Client: My target is a glycosyltransferase family 4 protein from Rahnella: MKVLHAAETIKGGVATVIDSLARYQIESSKISEIKIIAPEQDKSELSEVISPNIVTFSRNKRGVAGLYAFAKCFHHQVKTFKPDVIHLHSTFAGFVGRLIIVFFFCGKNTR

My starting design is a 74-residue minibinder: EDFLFVETFGDDNDLYGETNNEEAAREYLVILIESMGIDAEIKTEPVEIDGYRYTLYYAEDDRVRLMIFVRDDN

Modelled complex:
Amino acid sequence: MKVLHAAETIKGGVATVIDSLARYQIESSKISEIKIIAPEQDKSELSEVISPNIVTFSRNKRGVAGLYAFAKCFHHQVKTFKPDVIHLHSTFAGFVGRLIIVFFFCGKNTR
Amino acid sequence: EDFLFVETFGDDNDLYGETNNEEAAREYLVILIESMGIDAEIKTEPVEIDGYRYTLYYAEDDRVRLMIFVRDDN
């Protein structure tokens, strides 16, 4: 199965969780490929061994533009990578990711 | 359309997922249990929320709770 991890910000506990899961998953026989969406400025919070799996977006000083950059990257990766699992690691990423999926799946009754 | 969604609530200790793909739910839950070092078995439970039926797949210890709701879309 393919896993897409996504976070709008990677600090502290979020970084630890993503790093631990990703390092395990790249060696799992059950996982064919992973990608990790993260801000370019936060990429250094993750281990070098998973660096080839990281897809970055630019987060600027205006919060709204950062949200747009994340949403654009997330939408593109869902469309091109076609993950089986979408794992959203931050409250903000969870909110935006859910909105994007509702847009893709218009007419579905989801929570 | 068969995505398994997993997201964190609160302080990153509780994980919530939702899908119509039972096999993906079960397999990813095993992976999460192994990678996070959770000493628990996967349990299942029927759940009804606002007239919609689900099978809840879950595992928990004193630190974290993993919950994946599989829709019974019949």
């Amino acid at each position: 199965m393919k896993v897409l991890h996504a976070a709008e910000t990677i600090k502290g506990g979020v970084a630890t969780v993503i790093d631990s899961l990703a390092r395990y998953q790249i060696e799992s026989s059950k996982i064919s490929e992973i990608k990790i969406i993260a801000p370019e400025q936060d990429k250094s919070e993750l281990s070098e061994v998973i660096s080839p799996n990281i897809v970055t977006f630019s987060r600027n000083k205006r919060g709204v533009a950062g949200l747009y950059a994340f949403a654009k990257c997330f939408h593109h990766q869902v469309k091109t990578f076609k993950p089986d699992v979408i794992h959203l690691h931050s409250t903000f990423a969870g909110f935006v990711g859910r909105l994007i999926i509702v847009f893709f799946f218009c007419g579905k009754n989801t929570r | 359309e068969d995505f398994l969604f997993v997201e964190t609530f609160g302080d990153d200790n509780d994980l919530y997922g939702e899908t119509n793909n039972e096999e993906a739910a079960r397999e990813y839950l095993v992976i999460l249990i192994e990678s996070m070092g959770i000493d628990a078995e996967i349990k299942t439970e029927p759940v009804e929320i606002d007239g919609y039926r689900y099978t809840l797949y879950y595992a928990e210890d004193d630190r974290v709770r993993l919950m994946i709701f599989v829709r019974d879309d019949n």

Where do they meet?

Consultant: The binder's first strand forms backbone hydrogen bonds with target Asp84, Ile86 and Leu88, while its helix lies against target Met1, Leu21, Tyr24 and their neighbours. Every structure and binding outcome here is a computer prediction rather than a measurement.

Client: The first mutant has methionine in place of Phe5, which touches target Ile86 and Ile101, and threonine in place of Val6, which rests on target His87. It binds about as well as the start: true or false?

Consultant: False; it is predicted to bind worse. Met5 adds target Arg98, while Thr6 leaves target His87 and hydrogen-bonds to the backbone of target Ile86. The strands still pair, so the cost may lie in methionine's flexibility or threonine's polarity.

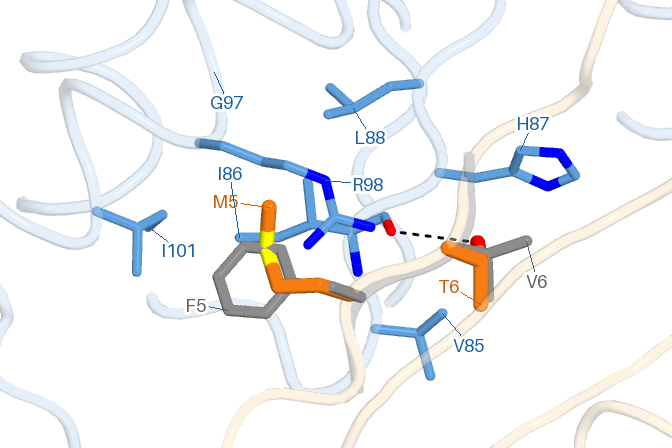
Methionine in place of Phe5 and threonine in place of Val6 near target Ile86, His87 and Ile101, with old side chains gray, new ones orange and target residues blue. Each close-up shows one of several predicted models, with close polar atoms joined by dashes; the discussion ignores those that don't recur across predictions.

Client: Phe3 touches target Val78, Pro83, Ile86, Ile101 and Phe105. Does isoleucine in place of both Phe3 and Phe5 strengthen binding?

Consultant: Yes, predicted binding strengthens, making this the current lead. Ile3 keeps only target Ile86, and Ile5 only target Ile101. Fewer contacts hardly explain a gain, but isoleucine favors extended backbones and may steady the pairing strand.

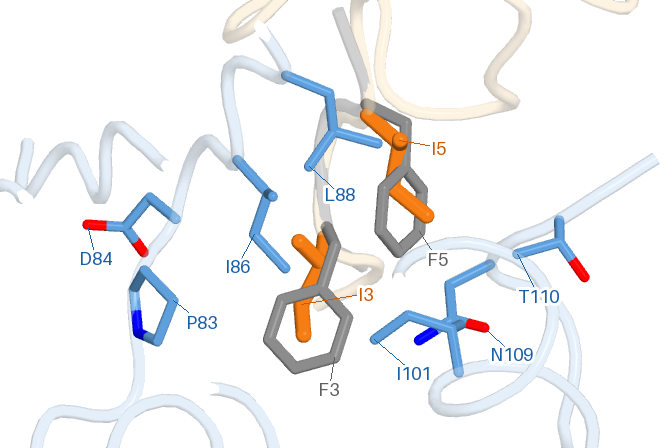
Isoleucine in place of Phe3 and Phe5, near target Pro83, Ile86 and Ile101.

Client: Summarise the effect of valine in place of that Ile3, isoleucine in place of Glu18 and serine in place of Val30. Glu18 has no lasting target contact, and Val30 grazes target Lys30.

Consultant: Reduced binding is predicted. Val3 still meets target Ile86, Ile18 and Ser30 make no stable contact, and binder Ile31 loses target Gln25. Looser helix packing may contribute.

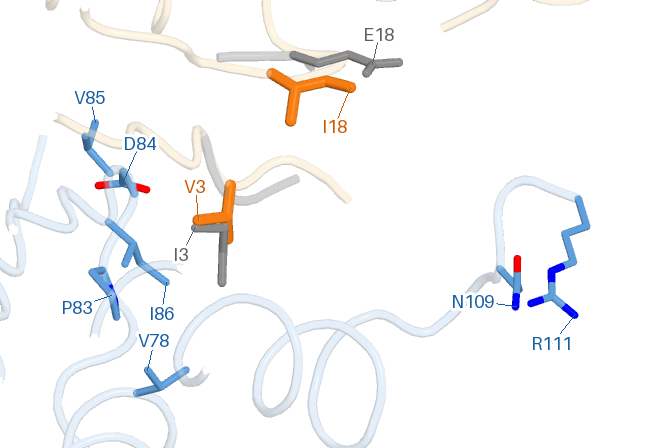
Valine in place of Ile3 and isoleucine in place of Glu18, with target Pro83, Val85 and Ile86.

Client: Explain what happens with serine in place of Glu18 and phenylalanine in place of Leu32, which sits against target Leu21.

Consultant: The pair impairs modelled binding. Ser18 stays off the target and Phe32 keeps target Leu21, but binder Tyr28 loses its hydrogen bond to target Gln25. The larger ring may nudge the helix.

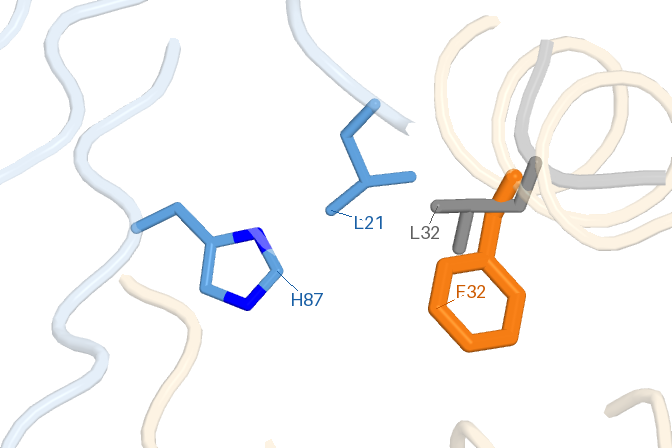
Phenylalanine in place of Leu32, near target Leu21 and His87.

Client: Tyr28 lies against target Met1, Val3, Val85 and His87, and hydrogen-bonds to target Gln25 and His87. What verdict would you give asparagine in place of Tyr28?

Consultant: Unfavorable; predicted binding falls sharply. Asn28 retains only target Met1, and new contacts from binder Thr8 and Ile31 do not compensate. Asparagine is probably too short to fill the space or reach tyrosine's polar partners.

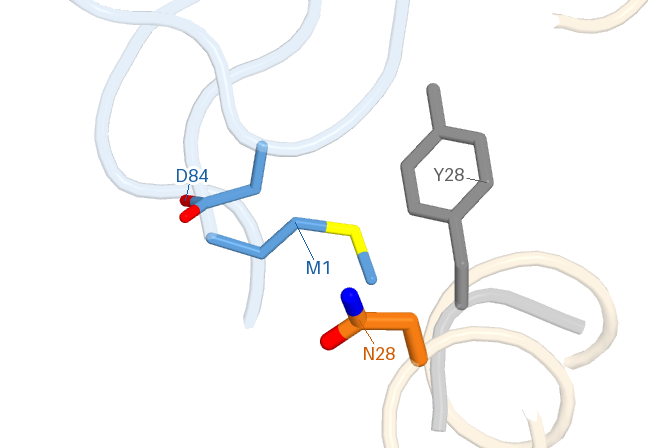
Asparagine in place of Tyr28 near target Met1 and Asp84, with the old binder laid onto the new pose.

Client: Take tryptophan in place of Tyr28, plus tyrosine in place of Leu4, which touches target Val85 and pairs with target Asp84 and Ile86. Binding matches the current lead: true or false?

Consultant: False; it is expected to bind far worse. No reliable arrangement emerges, so the new contacts are unknown. Either larger side chain might crowd the area around target Val85.

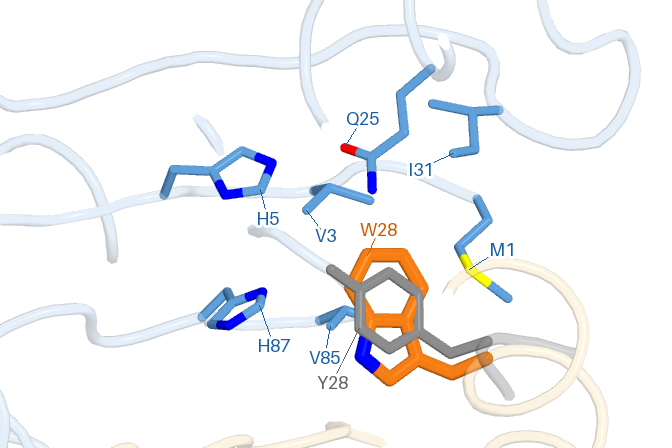
Tryptophan in place of Tyr28, with target Val3, Gln25, Val85 and His87.

Client: Glu7 touches target Leu88 and forms a salt bridge with target Arg98. Does aspartate in place of Glu7 strengthen binding?

Consultant: No, computed binding stays about the same, so Glu7 remains. Asp7 keeps both interactions, suggesting that a shorter acid serves as well.

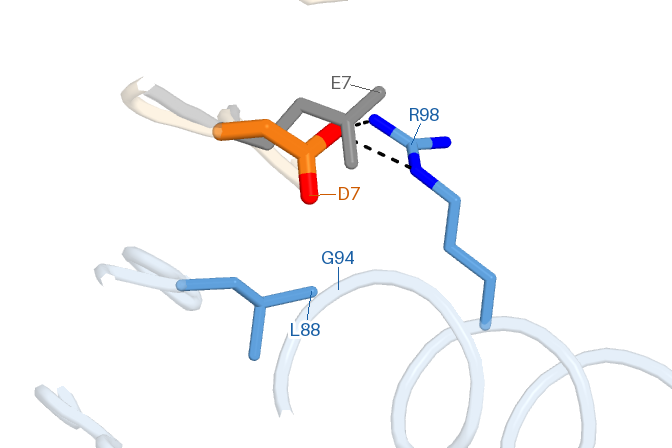
Aspartate in place of Glu7, near target Leu88 and Arg98.

Client: Summarise the effect of methionine in place of Glu34 and isoleucine in place of Ser35. Both old residues touch target Tyr24; Glu34 also hydrogen-bonds to it and forms a salt bridge with target Lys30.

Consultant: Reduced binding, by prediction. Both new residues touch target Tyr24 and Ile35 reaches target Leu21, but the polar links vanish and binder Ile31 loses target Gln25. Added hydrophobic surface apparently cannot replace them.

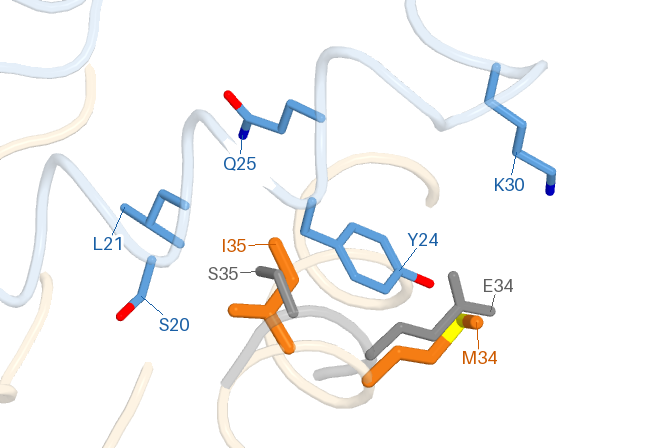
Methionine in place of Glu34 and isoleucine in place of Ser35, near target Leu21, Tyr24 and Lys30.

Client: Explain the effect of glutamate in place of Asp11, lysine in place of Glu27 and valine in place of binder Ile31. Asp11 lacks a steady partner, Glu27 touches target Met1, and binder Ile31 meets target Gln25, Lys30 and Ile31.

Consultant: Together they enhance predicted binding, and this mutant becomes the current lead. The swapped positions keep the same contacts, while binder Thr8 gains packing with target His87 and binder Val30 with target Lys30. The smaller valine may let the helix settle, though no swap can be credited alone.

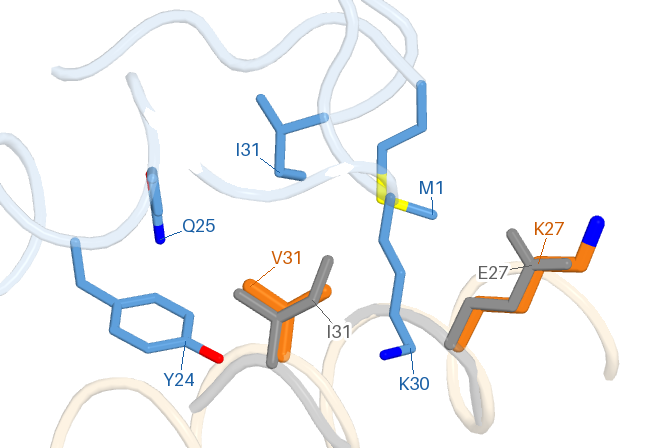
Valine in place of binder Ile31 and lysine in place of Glu27, near target Met1, Gln25 and Lys30.

Client: What is your verdict on methionine in place of both Glu7, the partner of target Arg98, and Tyr28, the partner of target Gln25 and His87?

Consultant: Unfavorable; modelled binding drops steeply. Met7 keeps target Leu88 without the salt bridge, and Met28 touches only target Met1 and Val85. Losing tyrosine's ring and hydrogen bonds probably matters, as it seems to with asparagine.

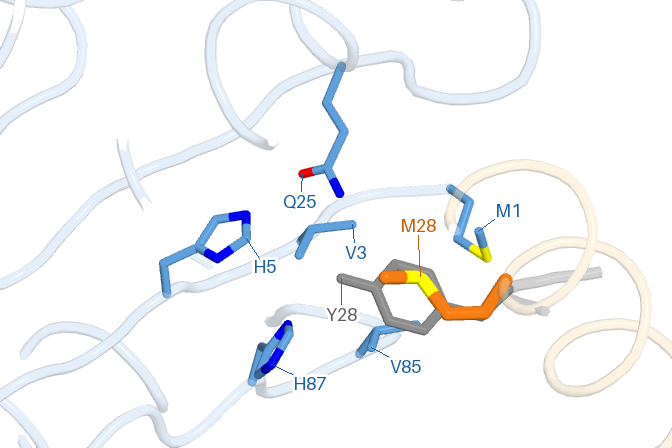
Methionine in place of Tyr28, near target Met1, Gln25, Val85 and His87.

Client: Phe9 is a loop residue with no consistent target contact. With aspartate in place of Phe9, binding is about equal: true or false?

Consultant: True, as predicted here, and the current lead stands. Asp9 also stays clear, which probably explains the tolerance. Binder Thr8 trades packing against target His87 for a hydrogen bond.

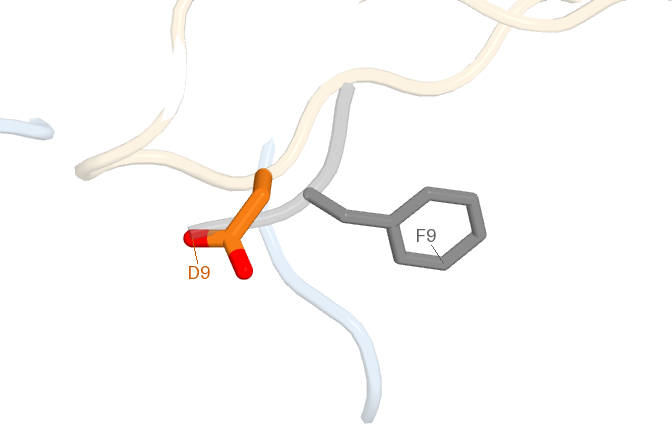
Aspartate in place of Phe9, with no target residue near enough to draw.

Client: Does binding strengthen with proline in place of Glu7, beside target Leu88 and Arg98, and aspartate in place of Ser35, now against target Leu21 and Tyr24?

Consultant: No, predicted binding gets much weaker, and the binder cannot be placed with confidence. Proline may distort the pairing strand, and aspartate may bring a charge against a hydrophobic patch.

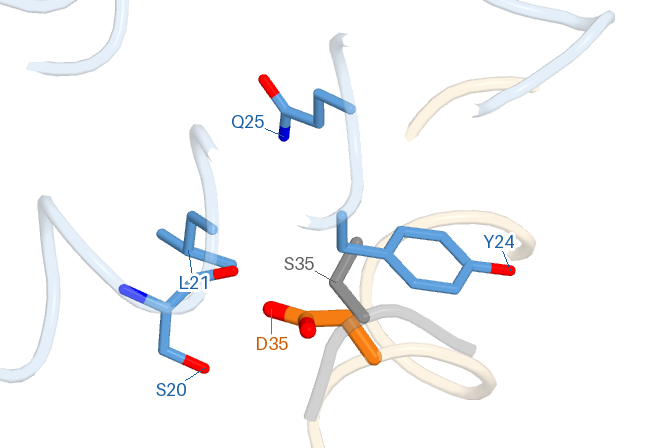
Aspartate in place of Ser35, with target Leu21 and Tyr24.

Client: Summarise the effect of aspartate in place of Glu1, phenylalanine in place of Leu15 and arginine in place of Glu34. Glu1 touches target Lys108, Leu15 skims target His87, and Glu34 holds target Tyr24 and Lys30.

Consultant: Reduced binding is expected. Asp1 only brushes target Asn109, while Phe15 meets target Val17 and His87. Arg34 still touches target Tyr24 but loses the hydrogen bond and salt bridge, and it may repel target Lys30.

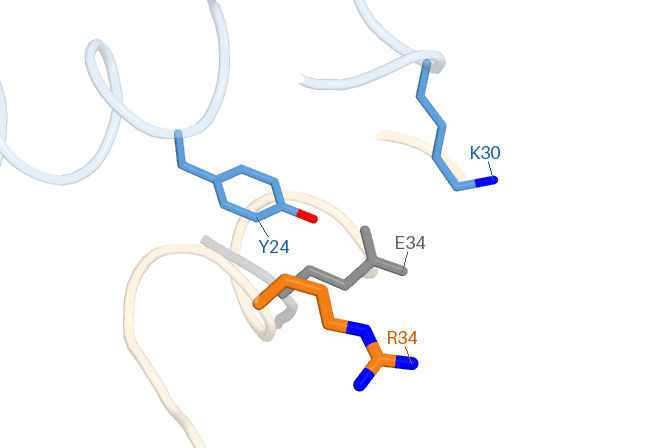
Arginine in place of Glu34, near target Tyr24 and Lys30.

Client: Explain the effect of aspartate in place of Leu4, asparagine in place of Glu7 and histidine in place of Tyr52. Leu4 covers target Val85, Glu7 pairs with target Arg98, and Tyr52 just reaches target Arg111.

Consultant: They severely impair computed binding, leaving no trustworthy picture of the contacts. Aspartate and asparagine are poor strand formers, so weakened pairing is a plausible cause.

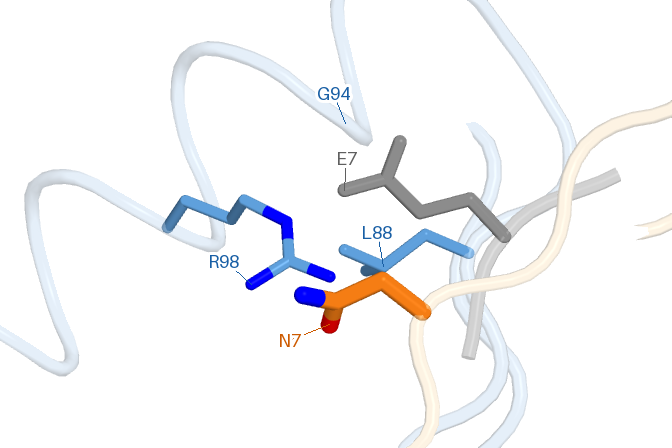
Asparagine in place of Glu7 near target Leu88 and Arg98, with the mutant laid onto the earlier design's pose.

Client: What verdict would you give aspartate in place of Glu11, which has no steady partner, and leucine in place of Tyr52, at the fringe of target Arg111?

Consultant: Neutral; predicted binding is flat, and neither swap is kept. Binder Thr8 gains a hydrogen bond to target His87, but neither new residue engages the target, so both positions seem peripheral.

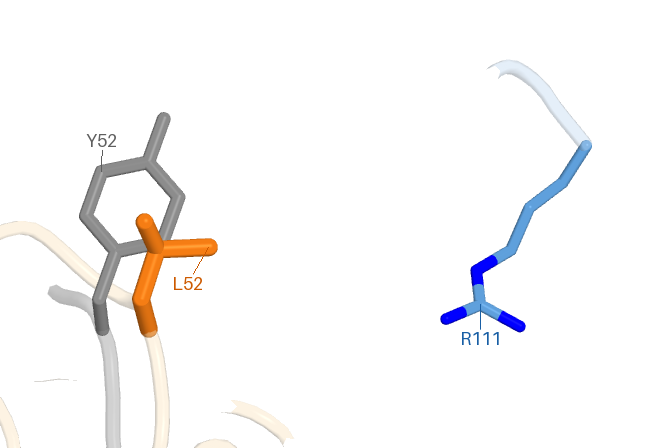
Leucine in place of Tyr52, with target Arg111.

Client: With glycine in place of Ser35, which rests on target Leu21 and Tyr24, binding is about equal: true or false?

Consultant: False; this mutant is predicted to bind better and becomes the current lead. Gly35 merely grazes target Tyr24, but the binder shifts, its Ile3 reaching target Val85 and its Thr8 hydrogen-bonding to target His87. Removing the side chain probably allows a better overall fit.

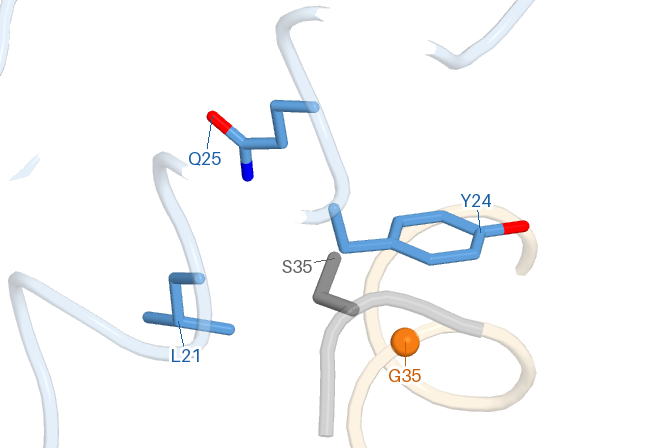
Glycine in place of Ser35, near target Leu21, Tyr24 and Gln25.

Client: Does binding strengthen with tyrosine in place of Ile5, valine in place of Glu34 and proline in place of Phe69? Ile5 now touches target Ile86, Glu34 holds target Tyr24 and Lys30, and Phe69 has no regular target contact.

Consultant: No, modelled binding gets far weaker. Tyr5 keeps target Ile86, and Val34 keeps only its packing with target Tyr24. The binder moves, its Ile3 losing target Val85 and its Val30 losing target Lys30. The missing polar links may hurt, and proline may disrupt its own strand.

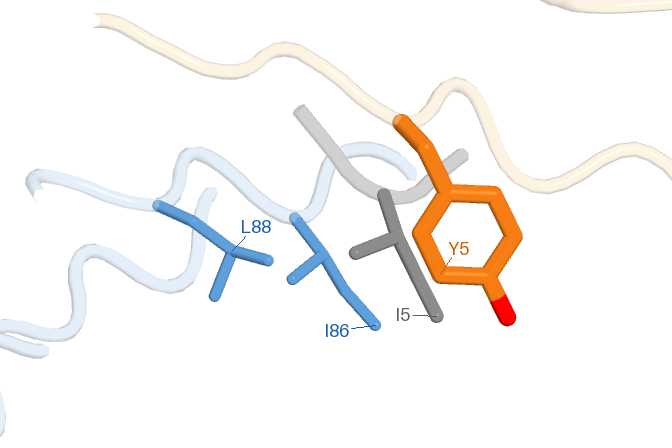
Tyrosine in place of Ile5, near target Ile86 and Leu88.

Client: Which design comes out best?

Consultant: The one carrying Ile3, Ile5, Glu11, Lys27, Val31 and Gly35. It has a confidently modelled interface and is predicted to bind far better than the start: EDILIVETFGEDNDLYGETNNEEAARKYLVVLIEGMGIDAEIKTEPVEIDGYRYTLYYAEDDRVRLMIFVRDDN

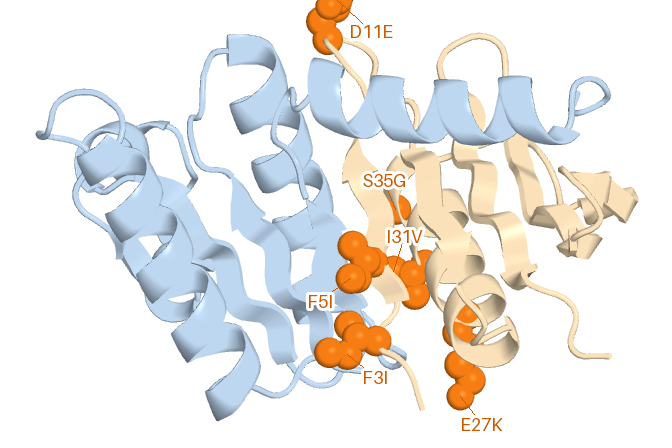
The whole final complex, with the target pale blue, the binder pale orange and side chains that differ from the start as orange spheres.

Client: What does this target want from a binder?

Consultant: The predictions favor a strand whose Leu4, Val6 and Thr8 pair with the backbone of target Asp84, Ile86 and Leu88, with isoleucines at binder positions 3 and 5. Either acid suits position 7, although its salt bridge is absent from the final model.

On the binder's helix, they favor Tyr28 for its ring and hydrogen bonds, Leu32 against target Leu21, Glu34 for target Tyr24 and Lys30, and glycine at 35. Binder Lys27 and Val31 are supported only as part of a group.

They argue against replacing Tyr28 and, less certainly because those swaps come in combinations, against poor strand formers at 4, proline in strands, losing the acid at 7 or 34, and bulk or charge at 35.